# Recognition of an abasic site processing protein by a minibinder

The target is the abasic site processing protein of a Marinimicrobia bacterium.

Target sequence: MCFNISIVSSIDAIEQQFNAEFHIDFSFESKKHISAFTNPKIPVITSKDPNMIQPFYWGLIPHWVKDVQKADSIRRMTYNAKSETVHKKPSFRDSIKNKKCLIIADGFYEWQSTSSGKICHYIQSTNDDIFAFAGIWSEWVNQTTGELLHSTSILTQPANTMMAEIHNIKKRQPVILEGNRQYEWLKSSQDYGYLLDVAQNISLTAKIIESPLKNKN

Starting minibinder: QDYADIQLVYFEFEDAVEEAEENGAGAEEMREIGRAAFVSAARERGMSDEDAFRVIQSAFLNDFEDDDDDDDDDDFEEKLEIIREFLEAFRQ

All structures and effects on binding described here are a prediction model's presumably reasonable guesses, and none has been measured.

## Helix 1 and the target's aromatic residues

The first variant combines binder mutations L8W, F11E and S58N, and the predicted effect is strongly unfavorable for binding. In the starting design, L8 rests on target L213, F11 on target W111 and K118, and S58 on target F37. The variant cannot be placed on the target with confidence. Putting a carboxylate where an aromatic ring meets a tryptophan is plausibly costly, though either of the other mutations could contribute. The starting design remains the reference, the best design so far, on which each variant is built and judged.

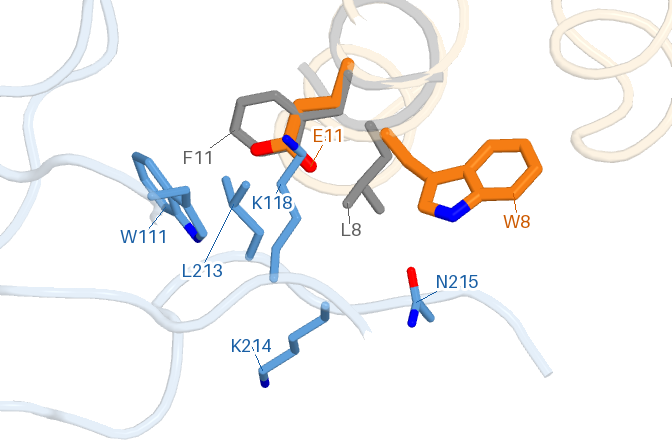
F11E and L8W laid onto the earlier pose near target W111, K118 and L213, with old side chains gray, new ones orange and target residues blue. The close-ups each come from a single predicted structure, whose polar contacts are dashed; the text follows the consensus of the predictions, so the two can differ.

Given Y10F and D71M, the model expects essentially unaltered binding. Either ring at binder position 10 lies against target F3, which suggests that the hydroxyl is dispensable. In the binder's loop, M71 grazes target M77, P90 and S91, where D71 has no stable partner. Neither mutation is kept.

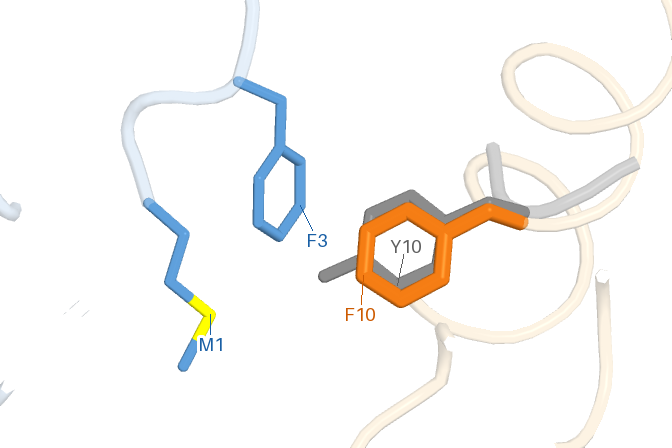
Binder Y10F beside target M1 and F3.

The sequence containing I6M, E14K and S58N is predicted to bind far more loosely and is dropped. In the reference, I6 in helix 1 and S58 in helix 3 both meet target F37, while E14 lies against target I169 and K170. No reliable pose emerges for the variant. K14 may repel target K170, and N58, shared with the first variant, may crowd target F37, but neither idea is tested alone.

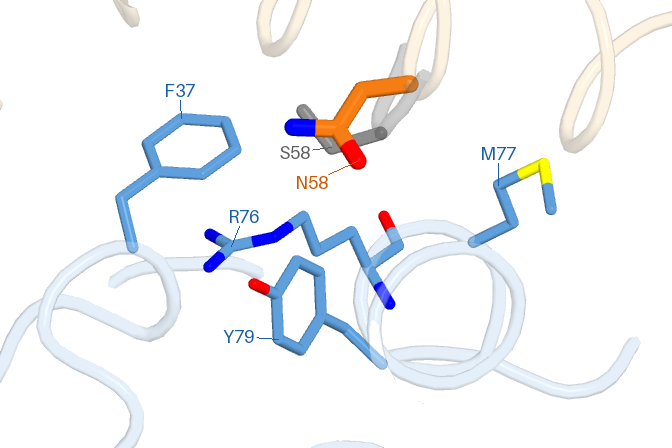
Binder S58N among target F37, R76, M77 and Y79.

## Helix 3 and the target helix around S73

With A4V and Q57H, the binder is computed to improve on the reference. V4 keeps alanine's contact with target L213 and reaches target K214. Q57 hydrogen-bonds to target S73 and R76; H57 retains only the first bond but lays its ring against target S73, R76 and M77. Broader packing at either site could explain the gain. This variant becomes the reference.

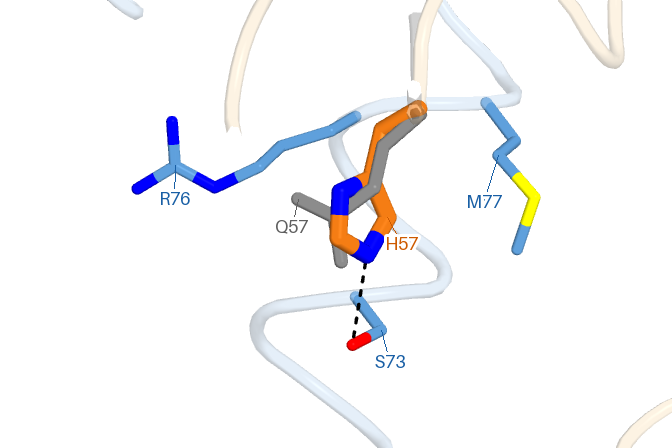
Binder Q57H facing target S73, R76 and M77.

Predicted target engagement with F53Y and L80M is improved relative to this reference. F53 has no consistent target contact, whereas Y53, with its added hydroxyl, hydrogen-bonds to target S73. Position 80 in helix 4 only brushes that serine, whether leucine or methionine. The new bond is the likelier explanation, although the mutations are not separated. Both are carried forward.

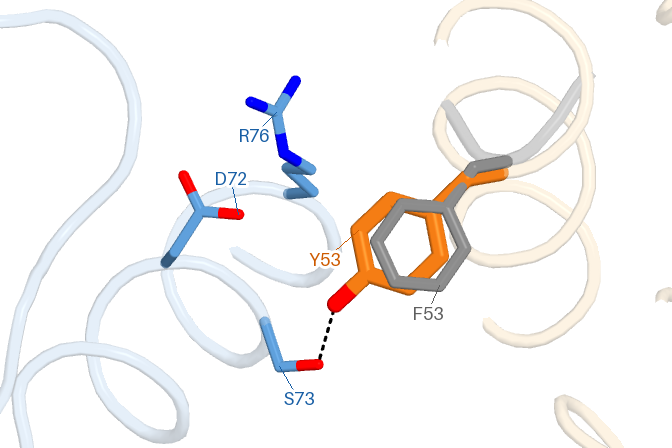
Binder F53Y near target D72, S73 and R76.

The modelled effect of H57L with D72E is neutral for binding, and the reference stands. L57 gives up the hydrogen bond but still covers target S73, R76 and M77, while E72 in the loop skims target P90. Packing may matter more than the bond at position 57, or new contacts from binder Y3 and R54 to target F37 may compensate.

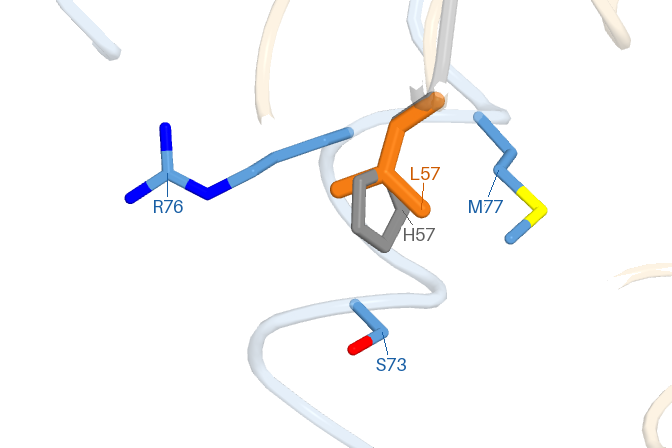
Binder H57L against target S73, R76 and M77.

## The surfaces around target N4 and M77

Given V4Y and Q7Y, the model expects greatly diminished binding. Binder Q7 hydrogen-bonds to target N4 and fits against target F37 and L213. Y7 preserves these contacts and adds bonds to target S35 and the backbone of target F3, while Y4 meets target L213 and K214. However, the pose shifts, parting binder Y3 from target S35 and binder R54 from target R76. The larger rings seem to gain local contacts at the expense of the overall fit, and both are discarded.

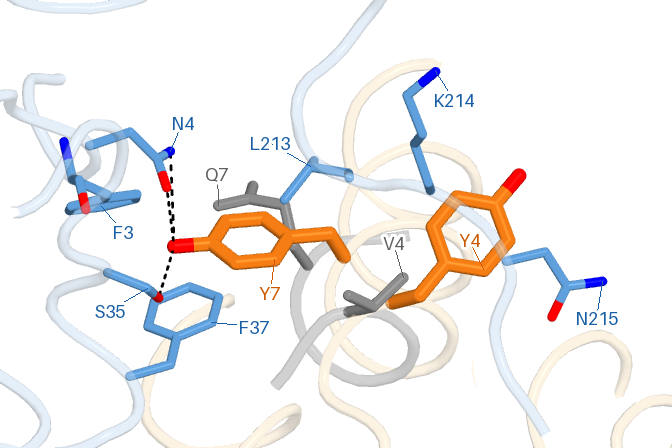
Binder Q7Y and V4Y with target F3, N4, S35, F37, L213 and K214.

The variant carrying Q7M, F60L and D69E is predicted to bind more loosely and is not kept. M7 lies against target F3, F37 and L213 but lacks the amide that bonds to target N4. L60 loses the phenylalanine's contact with target M77, and loop position 69 trades a glancing contact with target K88 for one with K89. The losses at positions 7 and 60 may outweigh gains elsewhere, including salt bridges from binder E14 and E65 to target K118 and K89, respectively.

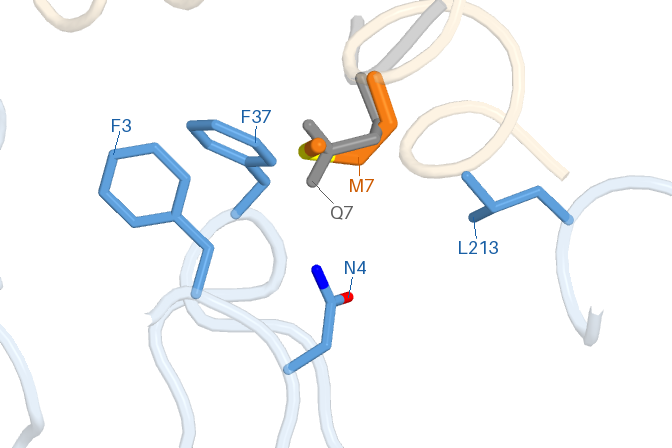
Binder Q7M among target F3, N4, F37 and L213.

Q7N with D72E is computed to be a large regression, so the reference is unchanged. The binder adopts a different pose, in which N7 has no lasting target contact; position 72 has none before or after. Asparagine is one methylene shorter than glutamine, so its amide may be unable to reach target N4 from the original placement.

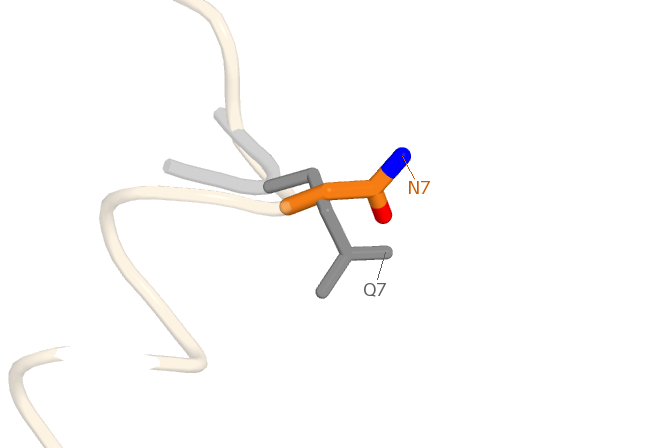
Binder Q7N, with the old binder laid onto the new pose and no target residue close enough to draw.

With H57S and K79I, predicted engagement is comparable to the reference, which stays in place. S57 touches only target R76, losing histidine's contacts with target S73 and M77. In helix 4, I79 settles onto that methionine, which K79 only grazes, and binder L61 gains target N80. Hydrophobic contact from one helix may offset what the other gives up.

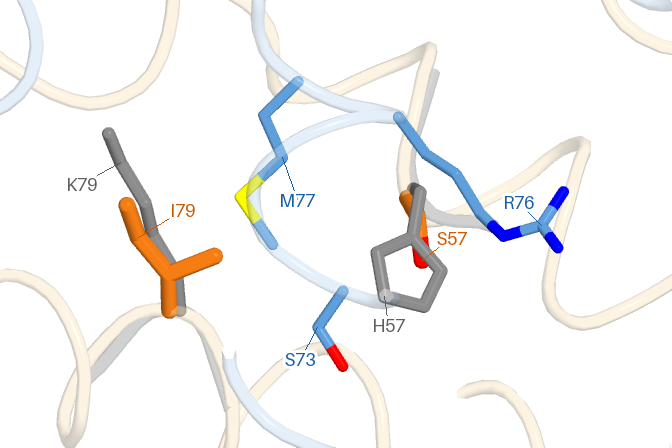
Binder H57S and K79I along target S73, R76 and M77.

The predicted effect of Q7A with E14M is strongly unfavorable, and neither is retained. The model finds no dependable placement. Alanine removes the amide and most of the side chain that meet target N4, F37 and L213, while methionine replaces an acid beside target I169. The result fits a need for glutamine at position 7, though position 14 may share responsibility.

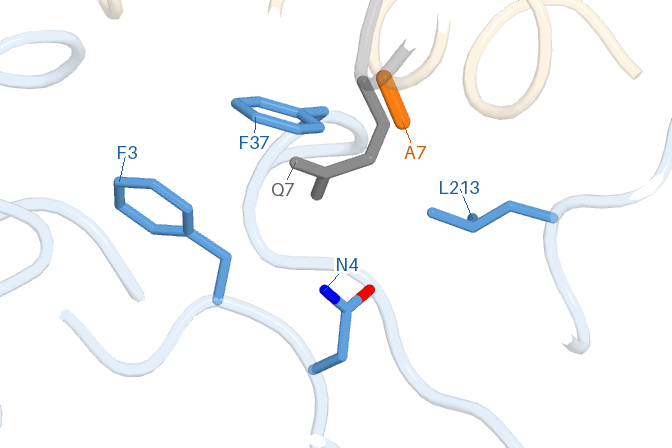
Binder Q7A near target F3, N4, F37 and L213.

## Contacts along helices 1 and 4

Given Y10R, D67S and D75I, the model expects much weaker binding, and the variant is set aside. R10 still meets target F3, S67 gains a backbone hydrogen bond with target K89, and position 75 stays out of contact. Elsewhere, binder E14 loses target I169 and binder H57 loses target M77. Since phenylalanine is tolerated at position 10, an aromatic ring may suit target F3 better than a flexible, charged chain.

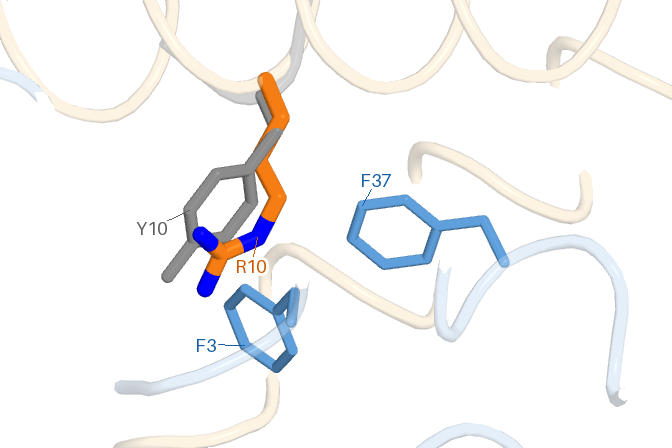
Binder Y10R beside target F3 and F37.

The sequence containing D5N and L8I is predicted to bind about as tightly as the reference and does not replace it. Neither D5 nor N5 has a steady partner here, and I8 loses only leucine's faint contact with target L213. Both positions appear peripheral enough to accept conservative changes.

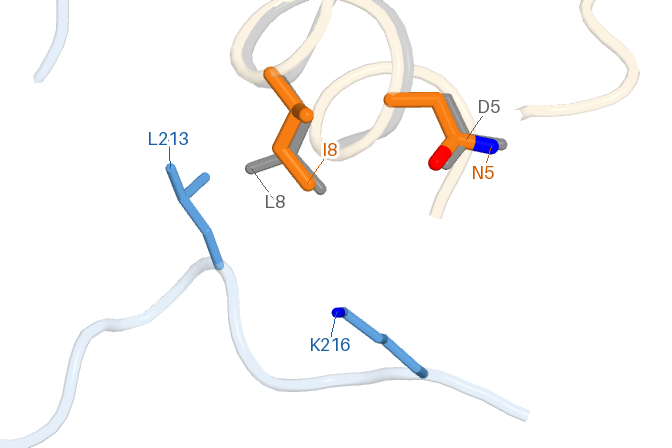
Binder L8I and D5N near target L213 and K216.

Y3R with F76H is modelled as a steep regression and is rejected. Binder Y3 spreads over target H33, S35 and T38, whereas R3 meets target F37 and T38. In helix 4, H76 keeps target K70 but loses the phenylalanine's contact with target I74. The bond from binder Y53 to target S73 also disappears. Despite some new contacts elsewhere, the more polar side chains seem poor substitutes for one or both of the original rings.

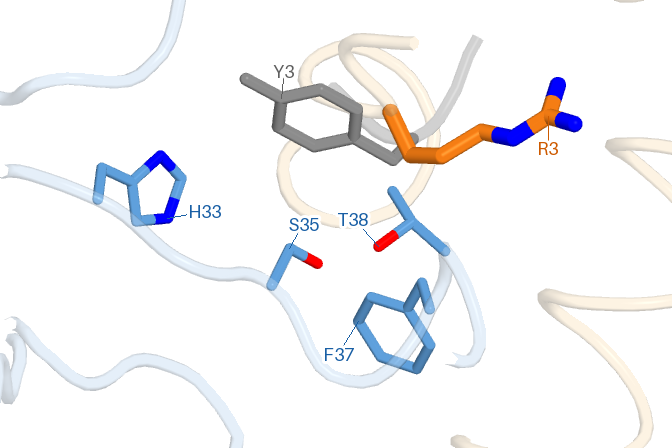
Binder Y3R with target H33, S35, F37 and T38.

Predicted engagement with E14K, Y53H and D75E is sharply reduced, and the reference holds. The binder takes another pose, with position 14 no longer on target I169 and position 53 no longer bonded to target S73. Position 75 again makes no contact. Every variant that replaces E14 fares much worse, suggesting that an acid suits the neighborhood of target K118 and K170, although each carries other mutations.

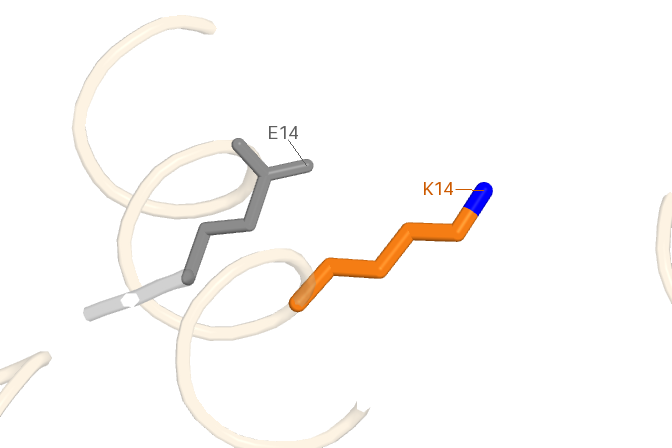
Binder E14K, with the old binder laid onto the new pose and no target residue near enough to show.

## The surface from target I74 to M77

The computed effect of H57L, F76P and M80L is unfavorable for binding, and none is adopted. L57 again keeps its packing without the bond to target S73, and L80 gains target M77. P76 retains target I74 but loses target K70. Because H57L is tolerated in an earlier variant, suspicion falls on the proline, which removes an aromatic ring and could disturb helix 4, though M80L is not excluded.

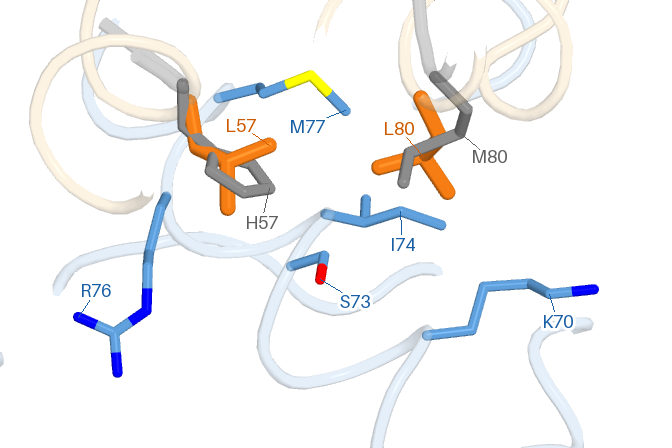
Binder H57L and M80L beside target K70, S73, I74, R76 and M77.

Given I6K, S40K and R54N, the model expects improved binding. N54 keeps arginine's contact with target R76 without its like charge. K6 lies on target F37 as I6 does, and binder Y3 and Y10 now reach that ring too. Position 40 in helix 2 has no steady contact either way. Relief of repulsion at position 54 is plausible, but K6 brings its own positive charge near target R76, so the contacts explain the gain only partly. All three mutations are kept.

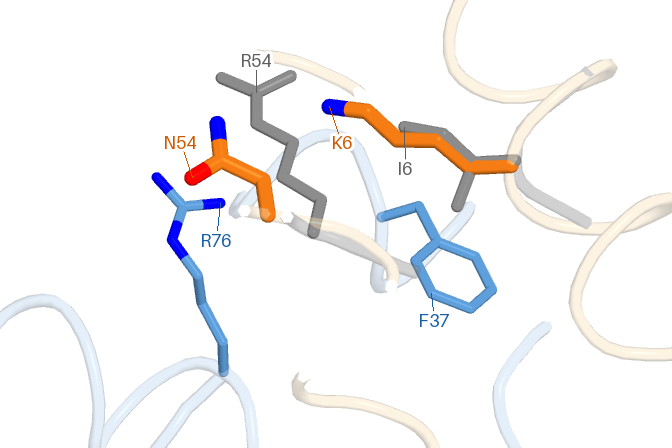
Binder R54N and I6K with target F37 and R76.

## What the target asks of a binder

This last variant is the best overall and is predicted to bind far better than the starting design. It carries A4V, I6K, S40K, F53Y, R54N, Q57H and L80M.

Final sequence: QDYVDKQLVYFEFEDAVEEAEENGAGAEEMREIGRAAFVKAARERGMSDEDAYNVIHSAFLNDFEDDDDDDDDDDFEEKMEIIREFLEAFRQ

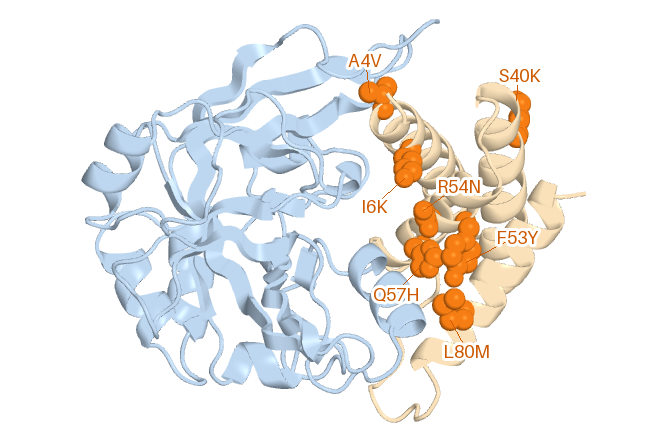
The final complex, with the target pale blue, the binder pale orange and side chains that differ from the start as orange spheres.

Because mutations always come in groups, preferences at single positions are inferences. In helix 1, the predictions favor glutamine at position 7, bonded to target N4 and fitted against target F37 and L213. They favor aromatic rings around it: Y3 on the target surface from H33 to T38, tyrosine or phenylalanine at position 10 on target F3, and F11 on target W111. Farther along, the acids E14, D15 and E18 face target K118, I169 and K170.

In helices 3 and 4, the predictions favor a small S58 beside target F37, an uncharged N54 beside target R76, and hydrophobic cover from F60 and L61 on target M77 and from F76 on target I74. Position 57 accepts histidine, and also leucine or serine alongside other changes. Y53 accompanies a gain, although its bond to target S73 is not a steady feature of the final complex.

The changes to avoid, as modelled, are a shorter, bulkier or nonpolar side chain at position 7, charged replacements for the helix 1 rings, loss of the acid at 14, asparagine at 58, and histidine or proline at 76. Added hydrogen bonds and salt bridges do not ensure better predicted binding when the surrounding fit is disturbed.